The target is an ArsR family transcriptional regulator from the PVC group.

Target sequence: MLKYDRNCCKREAEVFKALGHPTRLWIVQQLADGEHCVCEFVEAVGADFSTISKHLSVLKQAGVIEDDKRGKSVYYRLACPCVLAMLDCVSKR

Starting binder sequence: SYYFDPDDYYDDELDVIEEIEMAGGLPADQLRQFRAIRDRFFREMDEAGPEDRARRMRAFEDFQKRLYNWAKRNGLESVLPLLREYYGYRQ

The predicted pose of the binder on its target:
Amino acid sequence: MLKYDRNCCKREAEVFKALGHPTRLWIVQQLADGEHCVCEFVEAVGADFSTISKHLSVLKQAGVIEDDKRGKSVYYRLACPCVLAMLDCVSKR
Amino acid sequence: SYYFDPDDYYDDELDVIEEIEMAGGLPADQLRQFRAIRDRFFREMDEAGPEDRARRMRAFEDFQKRLYNWAKRNGLESVLPLLREYYGYRQ
């Protein structure tokens, strides 16, 4: 008999919602090779700092990335590297 | 509205904002006006709680209206097609 547990997948659903944007997926892929600062994402994407910061906030609130403030700079790294395996699978289609 | 889920990450709005910022080339006064509209929207979404669906819906509608009016008043031919793509003529 199937037993439904509404709370079973809430966290996982939040991760998938956070990954549901091309800019956020691109950010996650850049973090595969190590940590990066916000300024690197701003330069590469060509959007404003406040706009990139909103994307990073979405990923951080979902637990996909974590930050490390070092003086005036904020660095980001993957907190959930398993998402890379999913992205690799999807991108081979 | 009842069928809208305002606790979403407002990704359509982020797409539109990002496209405008990436394109560049706006005169300084038009860019300042755009950034004011963007920052107002970010502030309203931050100040609304996830449970205040009516306030979040009004913030979405206010942003779309302000952005369209800004693009129209300034004759921004590169921006208007983008807004029609994402929002149509939702009034």
């Amino acid at each position: 008999m199937l037993k439904y547990d509404r709370n079973c997948c809430k966290r996982e659903a939040e991760v998938f919602k956070a990954l549901g944007h091309p800019t956020r997926l691109w950010i996650v892929q850049q973090l595969a090779d190590g940590e990066h600062c916000v300024c690197e994402f701003v330069e590469a994407v060509g959007a404003d700092f406040s706009t990139i910061s909103k994307h990073l906030s979405v990923l951080k609130q979902a637990g996909v990335i974590e930050d490390d403030k070092r003086g005036k700079s904020v660095y980001y790294r993957l907190a959930c590297p398993c998402v890379l395996a999913m992205l690799d699978c999807v991108s081979k289609r | 509205s009842y069928y809208f889920d305002p606790d979403d990450y407002y990704d359509d709005e982020l797409d539109v904002i990002e496209e405008i910022e990436m394109a560049g080339g706006l005169p300084a006064d038009q860019l300042r006006q755009f950034r004011a509209i963007r920052d107002r929207f970010f502030r309203e979404m931050d100040e609304a709680g996830p449970e205040d669906r009516a306030r979040r819906m009004r913030a979405f509608e206010d942003f779309q209206k302000r952005l369209y009016n800004w693009a129209k008043r300034n004759g921004l031919e590169s921006v208007l097609p983008l807004l029609r793509e994402y929002y149509g003529y939702r009034q």

All structures and binding effects described here come from computation, and none has been measured.

Predicted affinity for the E13N+F34Y mutant goes up. Binder positions 13, in helix 1, and 34, in helix 2, have no steady contact with the target before or after. Nearby, the binder's D15 stops resting against target H21. These contacts don't explain the gain, and neither swap can be credited alone. Both are carried forward, making this the parent sequence.

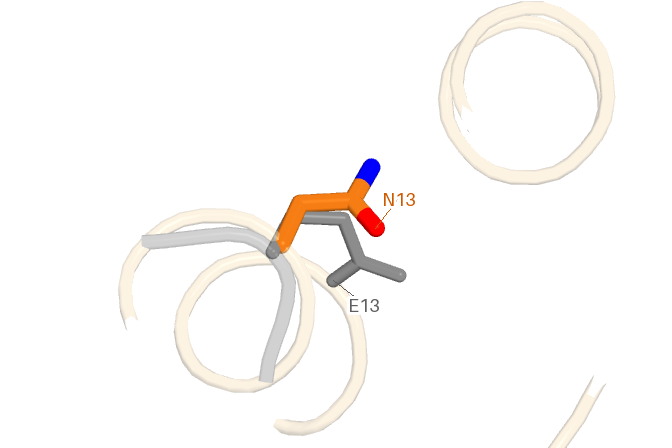
Close-up of E13N, with the old side chain in gray and the new one in orange; target residues, blue in these close-ups, are too distant to be drawn here. Throughout, dashed lines are the polar contacts of just the one model drawn; the description keeps to bonds found in a majority of the models.

The binder with E18Q is predicted to roughly match the parent sequence. In helix 1, E18 hydrogen-bonds to the target's T23 and H55 and lies against both. Glutamine keeps both hydrogen bonds, while its close packing shifts from H55 to V45. It has glutamate's reach without the charge, which suggests that a negative charge is dispensable here. The parent keeps E18.

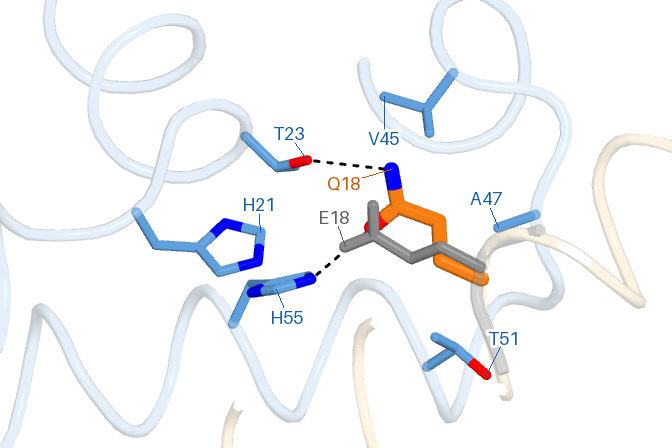
E18Q with target residues H21, T23, V45, A47, T51 and H55.

Swapping in L14R is expected to leave a far weaker binder. L14, in helix 1, sits against the target's H55, and the mutant cannot be placed reliably on the target, so there are no new contacts to read. Arginine plausibly fits poorly because it replaces a compact hydrophobic group with a long, positive one near the target's own positive R24 and K54.

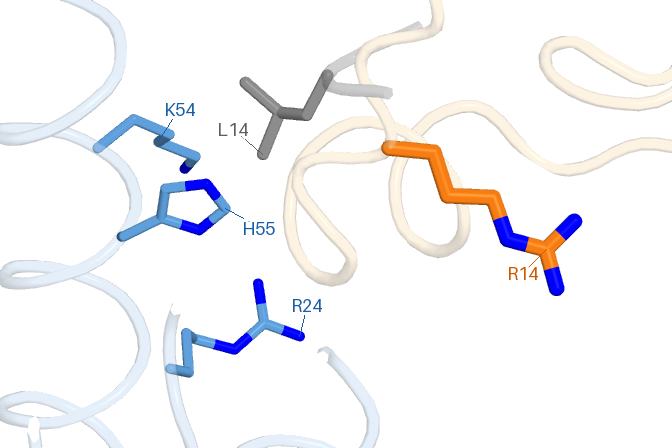
L14R with target residues R24, K54 and H55.

Think of E18S+P50K as a large downgrade to predicted binding. The mutant has no trustworthy bound arrangement. Serine is shorter than the glutamate that reaches the target's T23 and H55. The binder's P50 lies in a loop with no steady target contact, but replacing a proline frees the backbone and could disturb the fold. This pair alone cannot tell us which swap matters.

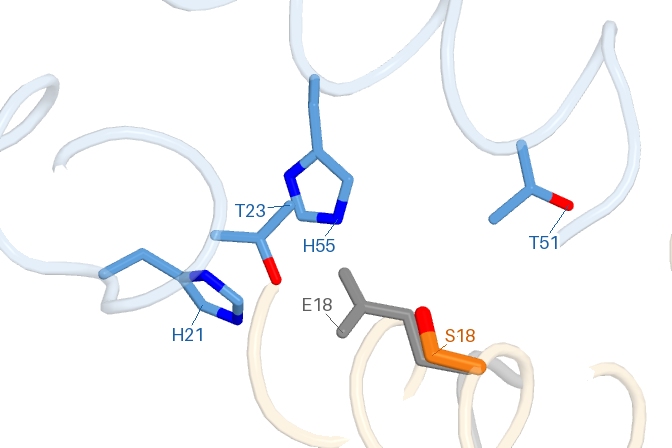
E18S with target residues H21, T23, T51 and H55.

Predicted affinity for F42V+D46E drops sharply, and the modelled complex becomes uncertain. Both swaps are in helix 2, where F42 lies against the target's T51 and K54, and D46 forms a salt bridge with that same lysine. Valine offers much less surface than an aromatic ring, while glutamate keeps the charge but holds it farther out. Either could loosen the hold on K54.

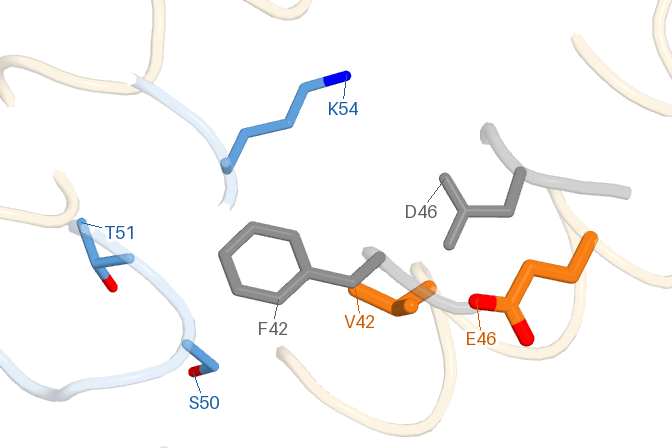
F42V+D46E with target residues S50, T51 and K54.

The binder with F42E underperforms the parent sequence in the prediction. The glutamate touches the target's S50 instead of T51 and K54, and the interface rearranges. The binder's R38 and D46 lose their salt bridges to target D48 and K54, and its D11 leaves target H21. In exchange, binder D8 pairs with target K17, and binder Y10 and L14 settle against K54. An acid beside a lysine may sound attractive, but the ring's broad nonpolar face seems to support this region better.

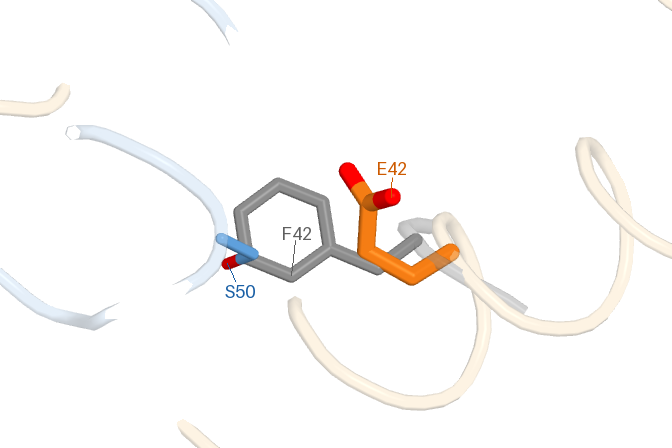
F42E with target residue S50, the old binder laid onto the new pose.

Swapping in Y10W+D11N+D46W should, by computation, weaken binding greatly. In the parent, helix 1 residue Y10 only grazes the target's K54 and V58, while D11 rests on target H21 and forms a salt bridge with R24. The mutant removes the charges of both D11 and D46, the partner of K54, and adds two bulky tryptophans. No dependable complex emerges; lost charge pairing and crowding are both possible causes.

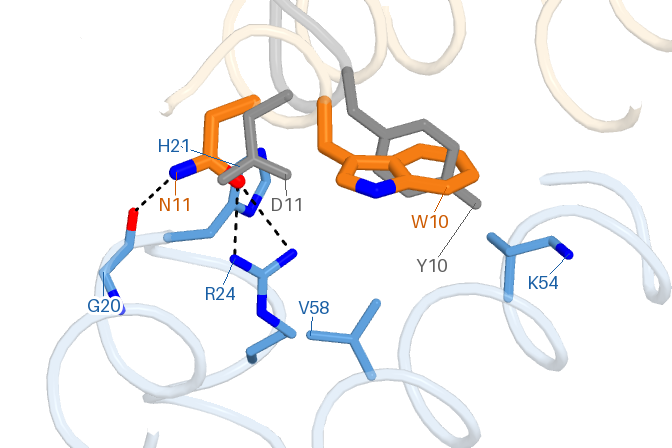
D11N and Y10W with target residues G20, H21, R24, K54 and V58.

Think of Y2L+R38I as a severe setback to modelled binding, with no clear docking position. The binder's Y2 is a loop residue without steady target contact. Its R38, in helix 2, makes a salt bridge to target D48 and a hydrogen bond to S50. Isoleucine can make neither, so R38I is the likelier culprit, though it is not tested alone.

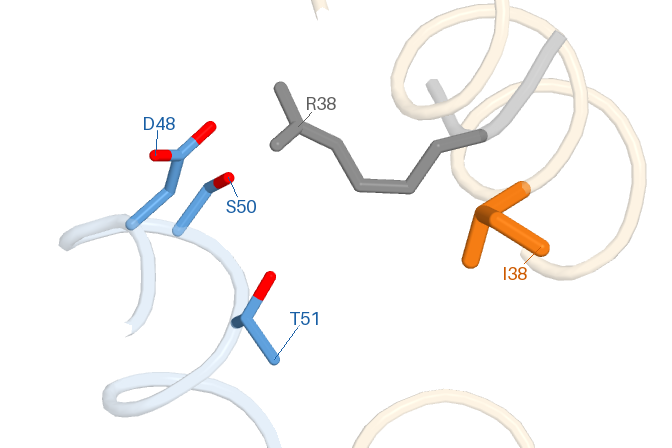
R38I with target residues D48, S50 and T51, the mutant laid onto the earlier design's pose.

Predicted affinity for the S1Q+E18N mutant falls steeply, and its placement is unreliable. S1, at the binder's tip, makes no lasting target contact. Asparagine resembles the tolerated glutamine but is one carbon shorter and less suited to a helix. It may present its amide poorly to the target's T23 and H55, although S1Q cannot be ruled out.

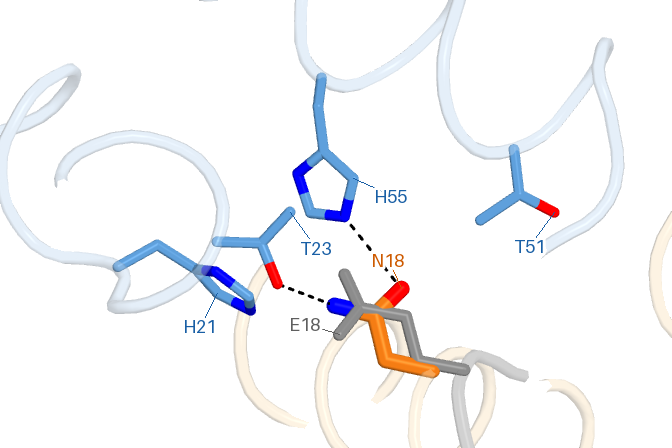
E18N with target residues H21, T23, T51 and H55.

The binder with Y2W is computed to be about level with the parent sequence. Neither aromatic side chain engages the target steadily from this loop, and the binder's E18 no longer lies against target T23, at no evident cost. The parent stays as it is.

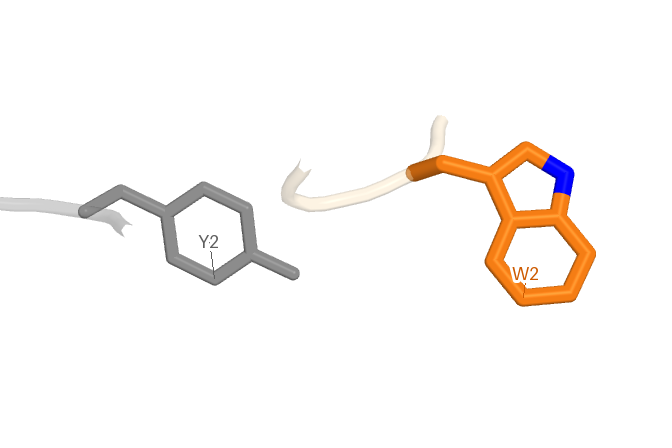
Y2W, the old binder laid onto the new pose, with no target residue near enough to draw.

Swapping in S1Y+I17N+D46Y leaves a much weaker binder in the prediction, with no well-defined complex. Binder position 1 has no steady contact to lose, but I17, in helix 1, leans on the target's T51, whose methyl group suits a hydrophobic neighbor. Asparagine makes that spot polar, and tyrosine at 46 cannot form the salt bridge to target K54. Either loss, or both, could account for the drop.

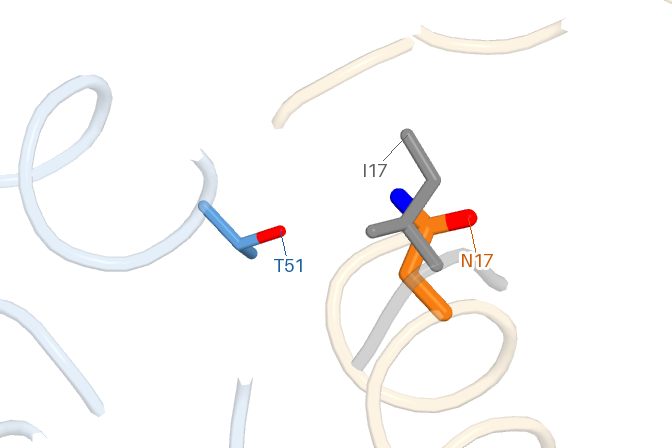
I17N with target residue T51, the mutant laid onto the earlier design's pose.

Think of F42W as a roughly neutral swap for predicted binding. Tryptophan keeps the contact with the target's K54 but gives up T51. The binder's Y10 now settles against target V58, and its R38 loses the hydrogen bond to S50. Set beside F42E, this suggests that an aromatic face along the lysine's hydrocarbon stem is what helps, with no benefit from a larger ring. The parent keeps F42.

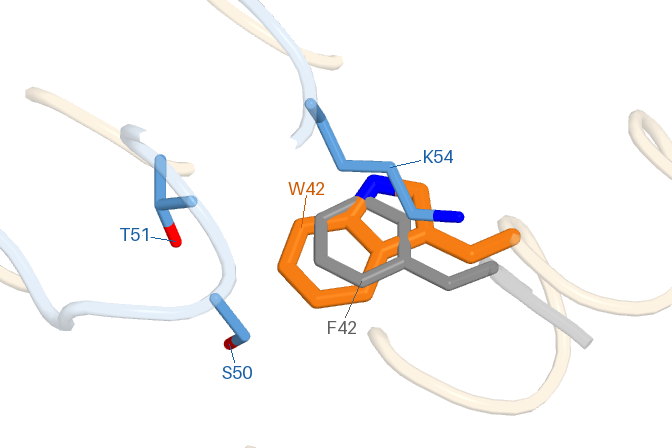
F42W with target residues S50, T51 and K54.

Predicted affinity for E18D+R38E+D39R goes far down, and the binder finds no convincing seat on the target. Aspartate at 18 shortens the side chain serving target T23 and H55. In helix 2, D39R reverses a charge that only brushes target S50, and R38E puts an acid where an arginine paired with target D48. Repulsion from D48 is a natural suspect, but the three swaps are not separated.

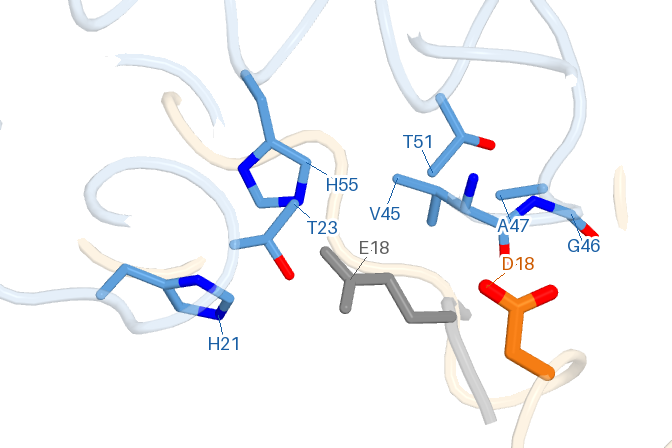
E18D with target residues H21, T23, V45, G46, A47, T51 and H55, the mutant laid onto the earlier design's pose.

The binder with S1T+D5T+L14D is predicted to fall far short of the parent sequence, and its bound position is unresolved. S1 has no steady target contact, but D5T removes the acid through which this binder loop pairs with target K17. L14D puts a short, charged group where leucine lay against target H55. Together with L14R, this hints that position 14 prefers a nonpolar side chain to either charge.

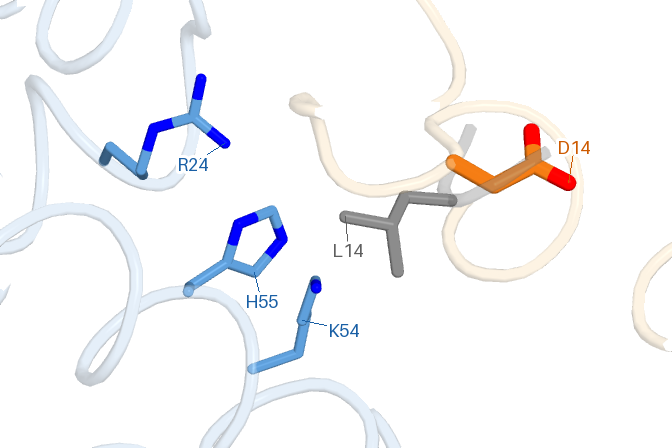
L14D with target residues R24, K54 and H55.

Swapping in D11F+L14D+M22E is likewise expected to weaken binding severely, leaving no reliable contacts to inspect. All three swaps lie in helix 1. Phenylalanine cannot replace D11's salt bridge to target R24, L14D again removes the leucine from target H55, and M22E adds charge where methionine skims target V45 and G46. The recurrence of L14D adds suspicion without isolating it.

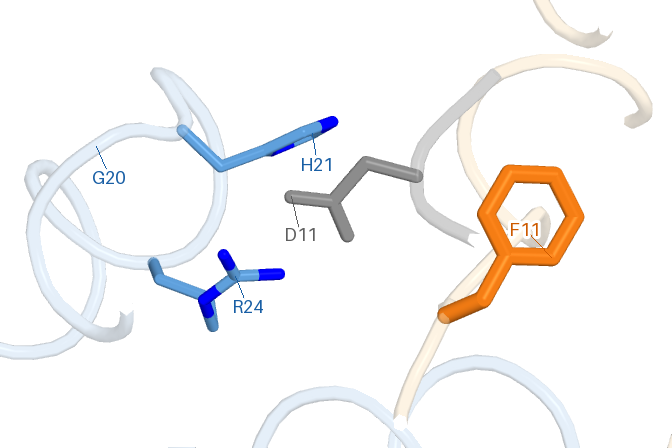
D11F with target residues G20, H21 and R24.

Think of D5V+F42Q as a major loss of predicted binding, with the complex again poorly defined. Valine cannot pair with the target's K17 as D5 does, and glutamine lacks the ring that F42 lays against target T51 and K54. The result fits an aromatic preference at 42, though the lost salt bridge could matter too.

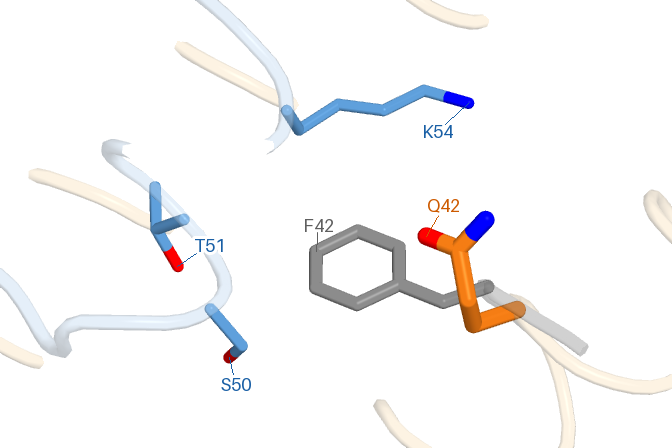
F42Q with target residues S50, T51 and K54.

Predicted affinity for the M22I mutant rises. Methionine, in helix 1, makes only glancing contact with the target's V45 and G46; isoleucine is also in light contact, but extends it to A47. A stiffer, branched hydrophobic side chain may suit this small nonpolar patch, though the change in contacts is modest. Made alone, this swap earns the credit, and it joins the parent sequence.

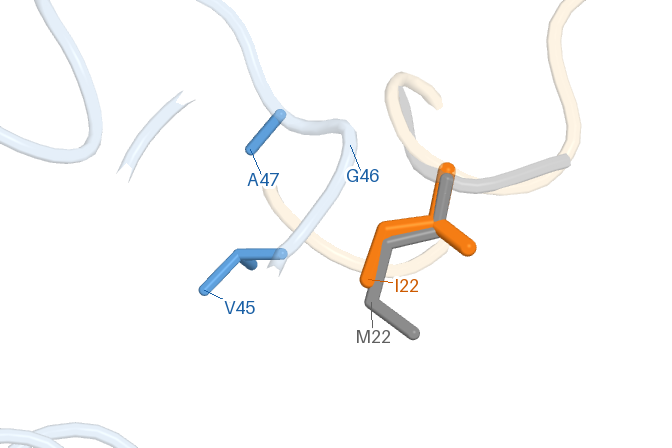
M22I with target residues V45, G46 and A47.

The binder with E18S+E19Q+A28P is predicted to outbind the new parent sequence. Serine keeps the hydrogen bond to the target's H55 while giving up T23. Binder positions 19, in helix 1, and 28, in helix 2, have no steady target contact before or after. The binder's L14 gains contact with target K54 and its D15 returns to H21, while D11 slips off H21 and R38 loses its hydrogen bond to S50.

No single swap can claim the gain, and all three are carried forward. E18S also appeared in the much weaker mutant with P50K, so that result may have reflected P50K or the different surrounding sequence. Evidently position 18 need not be long.

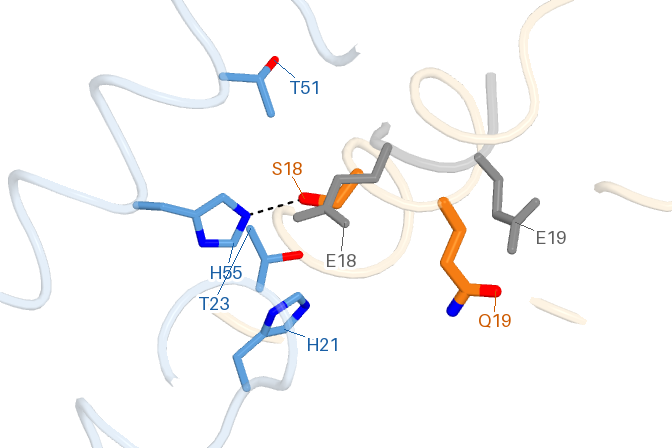
E18S and E19Q with target residues H21, T23, T51 and H55.

Swapping in D12K+R58E+E61M leaves a far weaker binder by prediction. None of these binder positions, 12 in helix 1 and 58 and 61 in helix 3, holds a steady target contact in either version, so the contacts offer no explanation. Two charges are reversed and another removed, which might upset the binder's own fold. The parent sequence is kept.

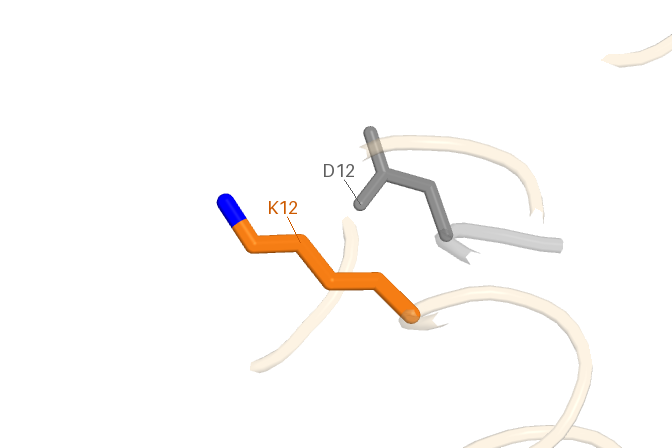
D12K, with no target residue near enough to draw.

The best design overall carries E13N+F34Y, M22I and E18S+E19Q+A28P. It is predicted to bind far better than the starting binder, with a confidently modelled interface.

Final binder sequence: SYYFDPDDYYDDNLDVISQIEIAGGLPPDQLRQYRAIRDRFFREMDEAGPEDRARRMRAFEDFQKRLYNWAKRNGLESVLPLLREYYGYRQ

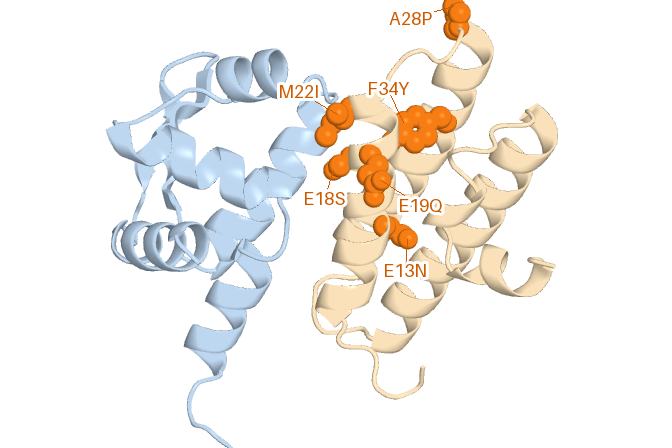
The whole final complex, with the target in pale blue, the binder in pale orange and the side chains that differ from the start as orange spheres.

The predictions favor a binder that covers the target's T51, K54 and H55 with nonpolar side chains: leucine at 14, isoleucine at 17 and an aromatic ring at 42, where phenylalanine and tryptophan do about equally well. Isoleucine at 22 extends this surface to target V45. Position 18 favors a hydrogen-bonding partner for target H55, whether glutamate, glutamine or, in the final context, serine; asparagine and aspartate appear only in much weaker combinations.

Around this center, the favored design matches the target's charges. Binder D5, D11 and D46 pair with target K17, R24 and K54, while binder R35 and R38 both pair with target D48. Binder D15 hydrogen-bonds to target H21, and binder E21 to target T51 and the backbone of D48, despite the like charge nearby. None of these binder residues is changed alone, so their individual worth is uncertain.

The predictions argue most directly against arginine at 14 and glutamate at 42. Combined swaps also caution against an acid at 14, a polar residue at 17, other non-aromatic residues at 42 and removing the salt bridges. Positions away from the target deserve care as well, since swaps there can move predicted binding in either direction.